The target is small ribosomal subunit protein bS6 from Bacteroidota: MLKHYENIIIITPILSDDQAKETAKEYENYIMQKKGKMIHQEHWGLKKFAYPIQKKQSGCYHLFEFLFNSDLVSDLELKLRQDERVLRFLTIKLNKYGIEYAERRRKKFLKKDEEL

The starting design is an 81-residue minibinder: SEEEQKEKFYKATLNILKSEIKKAKKEGKLDSPEYAVKVSRILAILYIQVEEKKYLKELKKRLGKKSPVVKNIIDLILSKN

Folding the sequences together gives this model.
């Protein structure tokens, strides 16, 4: 049975915003290739760090929300860890409360886009 | 040093969360989706940068009784796979 995850990645600021979105697309494709299901994505864009990370002063944040085989999460994290374009990442396995919270967050995000 | 910068970021995050809790409490929104989203992003951004559980555990200790949302999100972030 697939489990519900959020994954936030920070992409190197050396890449353009379009290149960062391409990097995120590669991970979306990877998730689907491994029989996962993409639920939602948010591109937060470039944000300044509180302190340098890998000698960078900023990074491009991208959020994924997806269903995934929990046995394969370590492989996904290994791929992220080995990717020179990815400065940091955080994977969160959602429980029932977290799923409800993520749904409300997703609805707020989609509503904002419609009104703009 | 890196540890000093992490501590500074932690202290800034603590102050931001105290302000958000006070604001949400005054508005009766401590259990609202809008408050929960804001808290989640603040906590996730802190943790992805510091990568040390101690900072989230300390935030939970200081703020968890004031905001169940803060407590629950920290528990969620620290719960692996």
């Amino acid at each position: 049975m697939l489990k519900h995850y959020e994954n936030i990645i920070i992409i190197t600021p050396i890449l353009s915003d379009d290149q960062a979105k391409e990097t995120a697309k590669e991970y979306e494709n990877y998730i689907m290739q491994k029989k996962g299901k993409m639920i939602h994505q948010e591109h937060w864009g470039l944000k300044k760090f509180a302190y340098p990370i890998q000698k960078k002063q900023s990074g491009c944040y991208h959020l994924f929300e997806f269903l995934f085989n929990s046995d394969l999460v370590s492989d996904l994290e290994l791929k992220l860890r080995q990717d020179e374009r990815v400065l940091r990442f955080l994977t969160i396995k959602l429980n029932k409360y977290g799923i409800e919270y993520a749904e409300r967050r997703r609805k707020k995000f989609l509503k904002k886009d419609e009104e703009l | 040093s890196e540890e000093e910068q992490k501590e500074k970021f932690y202290k800034a995050t603590l102050n931001i969360l105290k302000s958000e809790i006070k604001k949400a409490k005054k508005e009766g929104k401590l259990d609202s989706p809008e408050y929960a989203v804001k808290v989640s992003r603040i906590l996730a951004i802190l943790y992805i940068q510091v990568e040390e559980k101690k900072y989230l555990k300390e935030l939970k200790k200081r703020l968890g009784k004031k905001s169940p949302v803060v407590k629950n999100i920290i528990d969620l972030i620290l719960s692996k796979n």

The site is a face of the target's β-sheet with the loops and helices around it. Binder helix 2 lies across the sheet, setting I48 among target I8, I10, R88, F89 and L90, while binder Q49 hydrogen-bonds to target Y61 and the loop backbone at A50. Binder helix 1 rests against A50 and Y51 of that target loop. All the structures and outcomes here are computed predictions, and none has been checked by experiment.

Looking at P33A, the first design, the predicted binding verdict is neutral. Proline and alanine both rest against target R104 from the start of binder helix 2, so the ring seems dispensable. A hydrogen bond appears between binder N72 and target Y97 without evident benefit. The starting sequence remains the template, the best design so far, on which replacements are made.

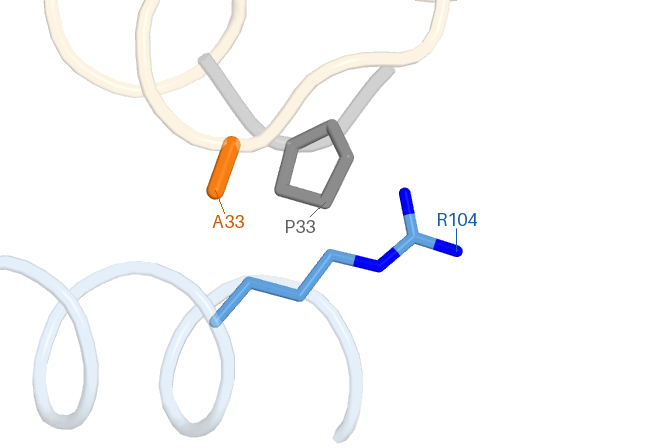
P33A beside target R104, with the old side chain in gray, the new one in orange and target residues in blue. In every panel, a dashed line is a polar contact in that particular model; the description keeps to bonds found in a majority of the models.

Swap in I45P and I77V, and the binder is expected to bind much like the template, so neither is kept. Binder I45 lies against target W44, a contact proline does not maintain, while position 77 in helix 4 only grazes target L90 and I92 with either side chain. Backbone hydrogen bonds to target R88 disappear, but binder I48 and V50 gain packing on target Y61 and Y51, respectively, which may compensate.

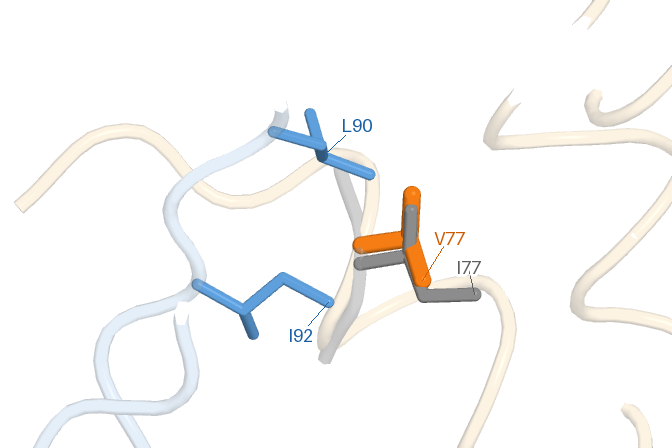
I77V with target L90 and I92.

The predicted outcome of S79A for engagement of the target is an improvement. The serine, in the binder's C-terminal loop, only brushes target K93, and the alanine has no consistent partner, so the contacts do not explain the gain. S79A joins the template.

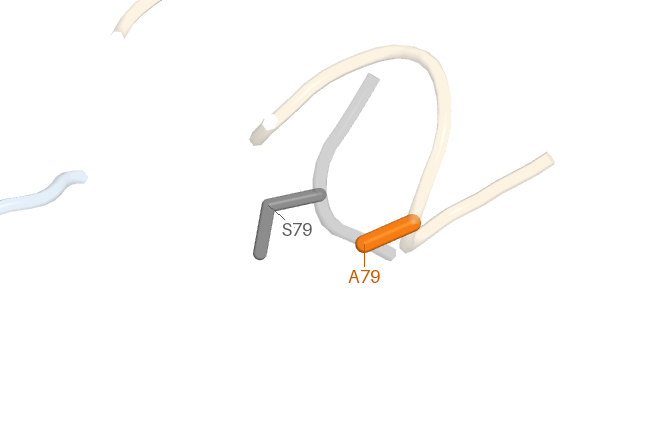
S79A, with no target residue near enough to be drawn.

In the model, the Y47E and E51V form of the binder grips the target far less tightly. Binder Y47 in helix 2 normally covers target L90, and E51 in the following loop forms a salt bridge with target R88. The variant cannot be placed reliably on the target. Putting a carboxylate against leucine and removing an ion pair could both be costly, but their effects cannot be separated.

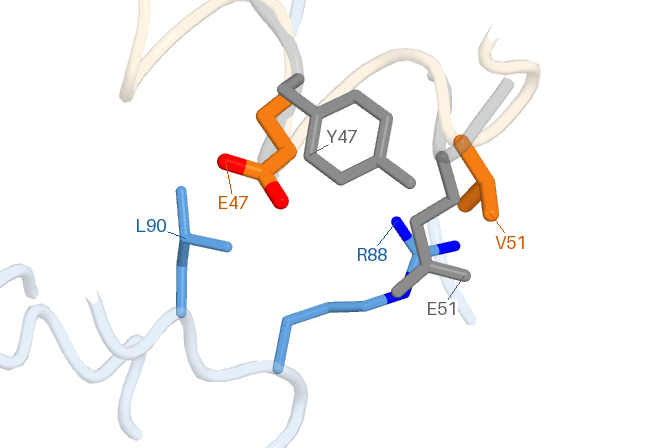
Y47E and E51V laid onto the template's pose, with target R88 and L90.

For R41K with Q49E, both in helix 2, the computed verdict is unfavorable. Lysine preserves the salt bridge to target E42 and the packing on W44, and drops arginine's close approach to the like-charged target R105. Glutamate retains glutamine's contacts, including hydrogen bonds to target A50 and Y61. The contacts thus offer no clear cause, though partly burying a new charge at binder position 49 might carry a penalty.

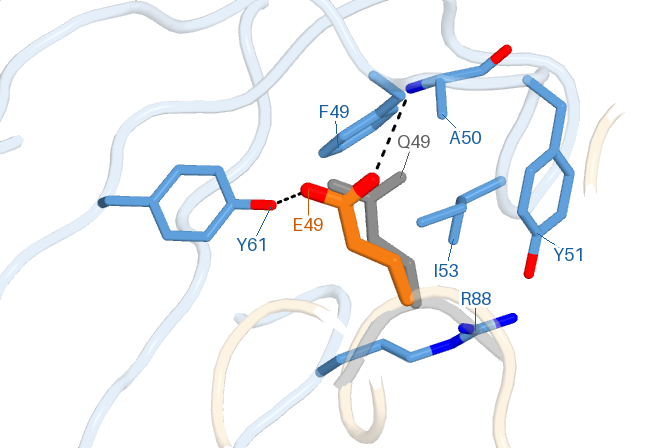
Q49E among target F49, A50, Y51, I53, Y61 and R88.

Introduce K6I and A44L, and predicted binding stays about level with the template. Isoleucine in helix 1 leans on target Y51 as lysine does. In helix 2, leucine reaches target I8 and I92, which alanine hardly meets. Other contacts shift, with binder L76 gaining target I92 as binder I77 loses it, and a backbone hydrogen bond to target Y51 goes. Gains and losses may cancel, and neither replacement is carried forward.

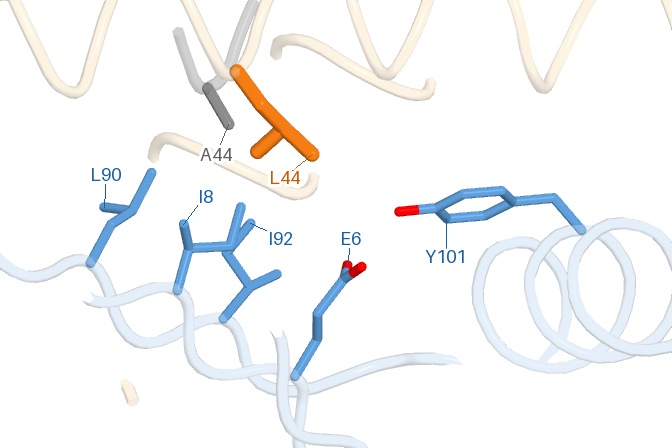
A44L with target E6, I8, L90, I92 and Y101.

The effect of S40R on engagement of the target is a predicted improvement. In the current template, this helix 2 serine makes only glancing contact with target E6 and I92. Arginine packs against both, reaches target L94 and forms a salt bridge with E6, while binder A36 picks up target Y101. Its length and positive charge probably suit an acidic residue set beside hydrophobic ones. The template takes on S40R.

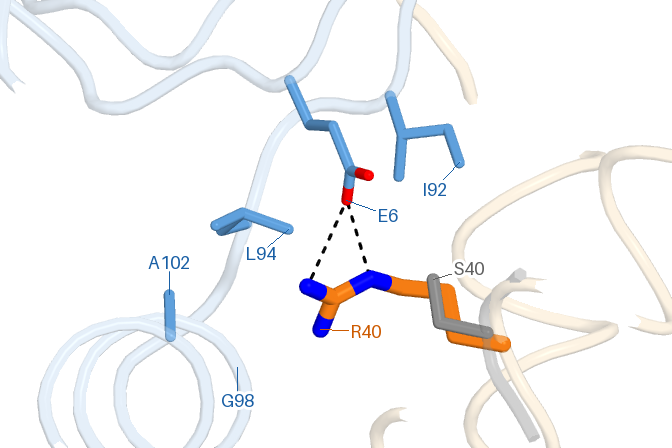
S40R with target E6, I92, L94, G98 and A102.

The design carrying Q5F and R41K is predicted to hold the target far less tightly. In the template, binder Q5 in helix 1 rests on target Y51, and binder R41 engages target E42 and W44. No dependable complex emerges for the variant, so there are no new contacts to inspect. The bulky ring, the shorter basic side chain or both could be responsible.

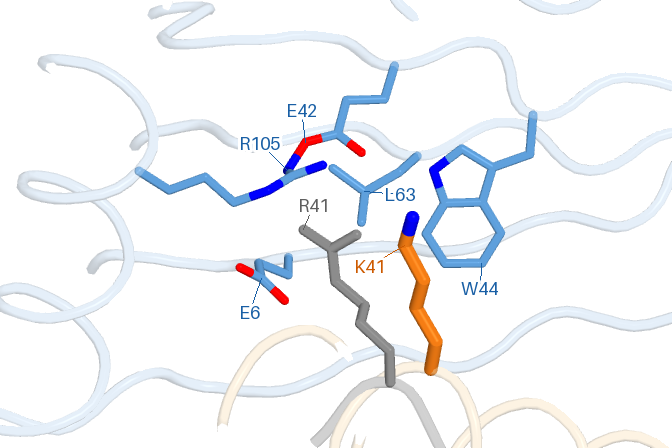
R41K with target E6, E42, W44, L63 and R105.

Looking at I48W, the modelled binding verdict is strongly unfavorable. This helix 2 isoleucine nestles among target I8, I10, R88, F89 and L90, and with tryptophan the binder finds no convincing placement. The likeliest reading is that an indole is too large for this largely hydrophobic patch and keeps the helix from seating on the sheet.

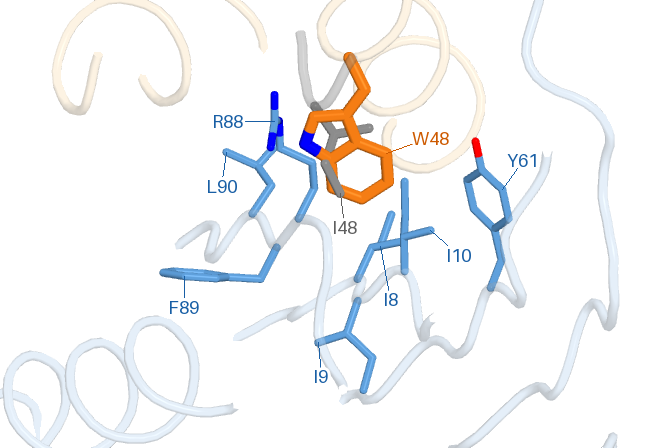
I48W among target I8, I10, Y61, R88, F89 and L90.

Swap in K6M and K80N, and the binder ends up weaker in the prediction. Methionine keeps the helix 1 contact with target Y51. In the binder's tail, K80 has no settled partner, and asparagine merely skims target T91, I92 and K93. These contacts leave the loss unexplained, although each replacement removes a positive charge, which might matter.

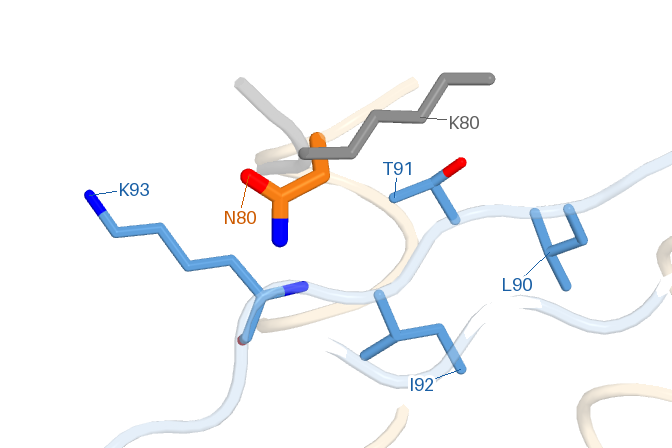
K80N near target L90, T91, I92 and K93.

The computed outcome of I77P is a large loss of engagement. In this template, binder I77 packs from helix 4 against target L90 and I92, whereas the proline variant has no trustworthy bound arrangement. Proline lacks the amide hydrogen used in helical hydrogen bonding, so it may distort helix 4 as well as give up hydrophobic contact.

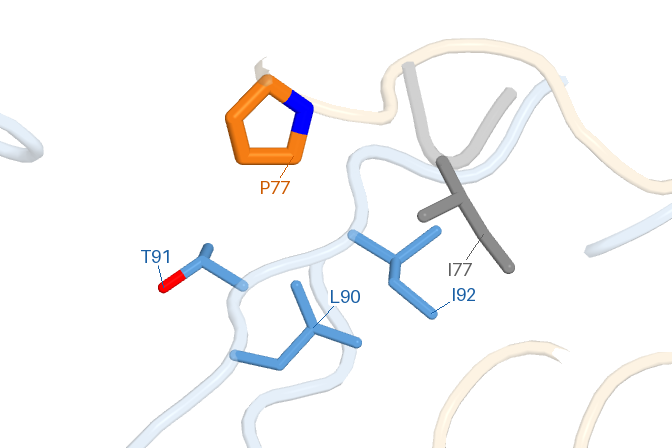
I77P laid onto the template's pose, with target L90, T91 and I92.

The L76F form is expected to grip the target less tightly. Leucine in helix 4 lies against N95 in a target loop, while phenylalanine lies against target I92 and K93 instead. Binder Q49 loses target I53, and a new salt bridge from binder K80 to target E77 does not rescue the design. The ring may simply fit this edge of the site poorly.

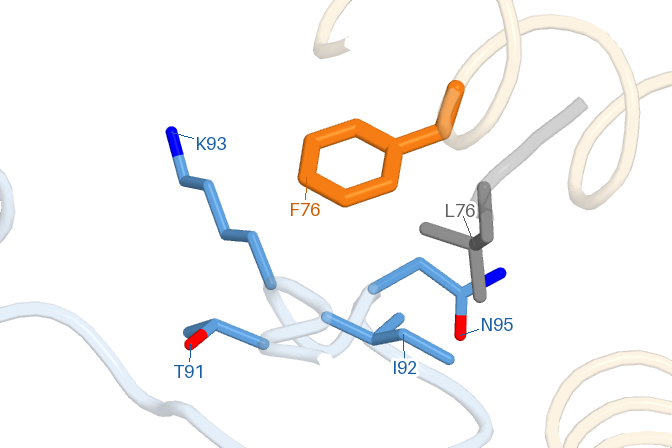
L76F with target T91, I92, K93 and N95.

For F9V, the predicted verdict on binding is unfavorable. Phenylalanine reaches from helix 1 to target A50, but the shorter valine scarcely reaches A50 or Y51. Binder Q49 also loses its packing on target F49 and its hydrogen bond to target Y61, suggesting that the large ring helps hold this corner of the interface together.

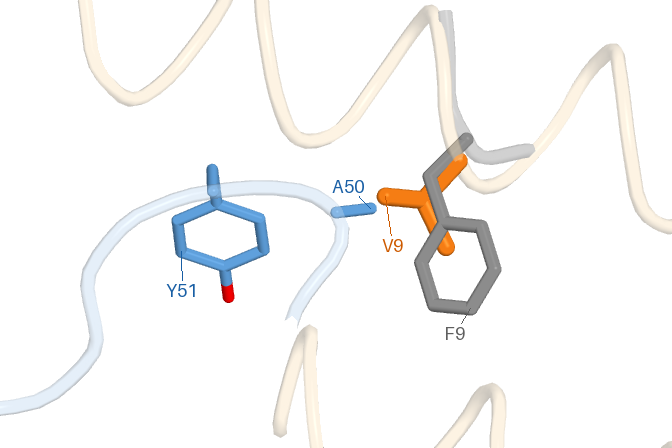
F9V beside target A50 and Y51.

Put in Q5I and R41K, and the model gives a much weaker binder. The original residues meet target Y51 and target E42 and W44, respectively, but the variant's position on the target is uncertain. Every design so far containing R41K has fared worse, which casts suspicion on the lysine, yet each has carried a second replacement that could be to blame.

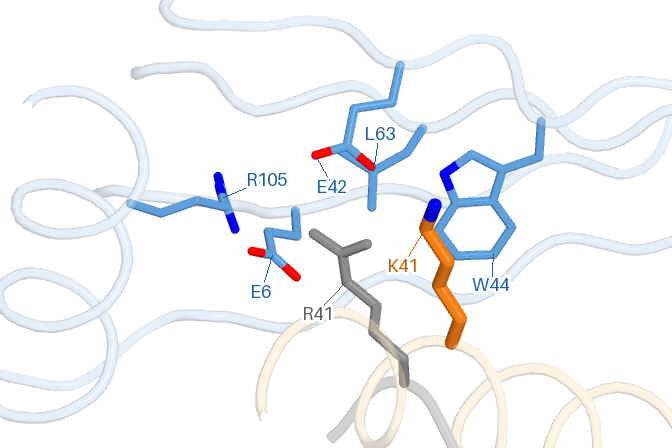
R41K and the surrounding target residues, including E42, W44 and R105.

The outcome of I48L with I77Y is a predicted loss of engagement. Leucine stays in the hydrophobic patch but trades packing on target R88 for Y61, and tyrosine covers target L90 and I92 as isoleucine does. Binder K80 gains target L90, while binder Q49 loses target I53. Shape may matter as much as hydrophobicity here, though neither replacement can be singled out.

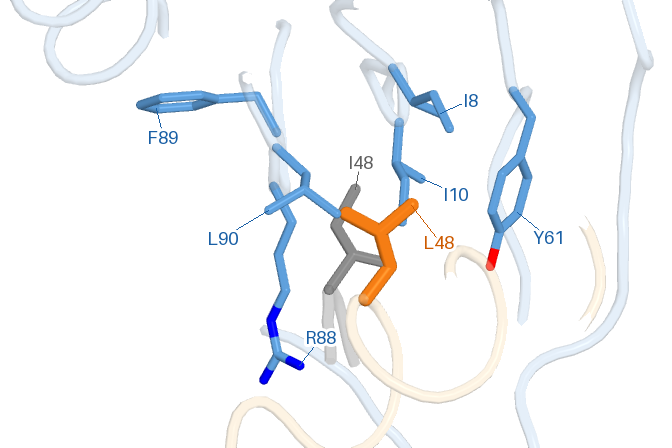
I48L among target I8, I10, Y61, R88, F89 and L90.

The E51P and L76Q form is predicted to grip the target far more tightly. Proline gives up the salt bridge to target R88 but still packs against it, and may stiffen the loop after helix 2. Glutamine keeps leucine's contact with target N95 and adds a hydrogen bond to its backbone. Binder V69 and N81 also gain contacts with target Y101 and Y5, respectively. The credit belongs to the pair, and both enter the template.

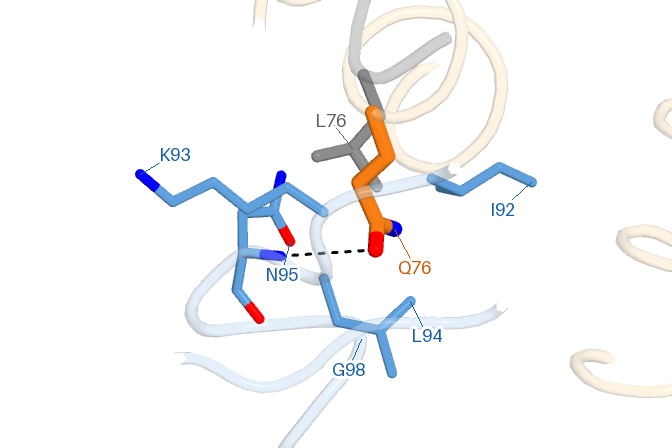
L76Q with target I92, K93, L94, N95 and G98.

Looking at Q49L, the computed binding verdict is strongly unfavorable. Leucine still packs against target F49 and I53 and keeps the backbone hydrogen bond to Y51, but the bonds to target A50, Y61 and R88 are gone. Binder I48 also loses target F89. A hydrocarbon side chain cannot satisfy the polar groups that glutamine's amide serves, which probably outweighs the contacts gained elsewhere.

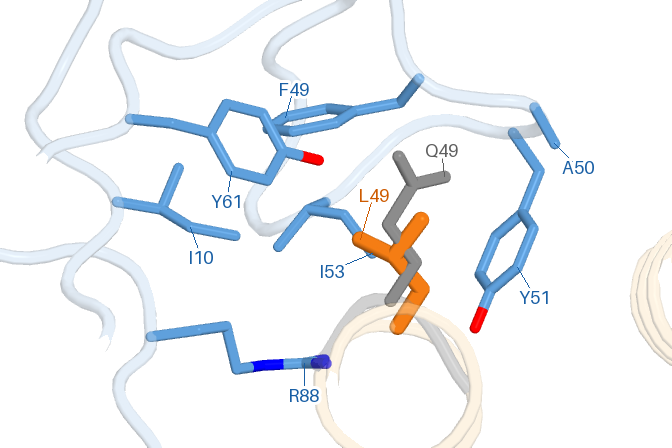
Q49L with target F49, A50, Y51, I53, Y61 and R88.

The best design overall carries S40R, E51P, L76Q and S79A, and is predicted to bind far better than the start: SEEEQKEKFYKATLNILKSEIKKAKKEGKLDSPEYAVKVRRILAILYIQVPEKKYLKELKKRLGKKSPVVKNIIDQILAKN

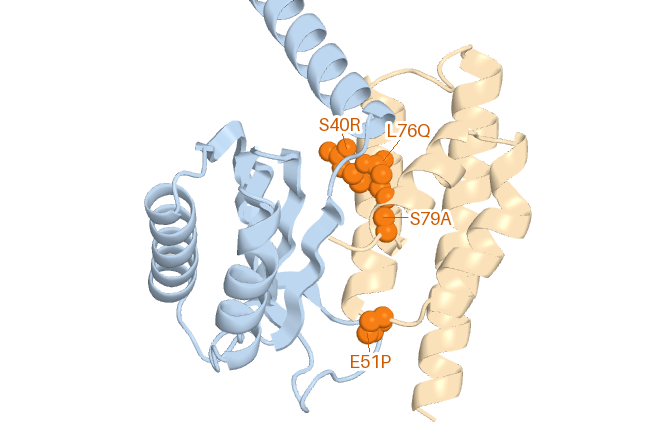
The final complex, with the target in pale blue, the binder in pale orange and the side chains that differ from the start as orange spheres.

The predictions favor a binder anchored by helix 2, with isoleucine at 48 for the hydrophobic patch around target I8, I10 and L90, and glutamine at 49 to hydrogen-bond with target A50 and Y61. They favor arginine at binder position 40 to reach target E6, and a large side chain such as phenylalanine at 9 against target A50. Binder R41, paired with target E42, and Y47, over target L90, are sensible to retain, although neither is tested alone. At the edges, the model prefers binder P51 together with Q76, whose amide reaches the backbone of target N95, and alanine at 79 for reasons the contacts do not reveal.

The predictions argue against tryptophan at binder position 48, leucine at 49, a small side chain like valine at 9, phenylalanine at 76 and proline at 77. Extra hydrophobic bulk brings no predicted gain in these designs. This target appears to want a close fit on its hydrophobic patch and matched polar partners around it.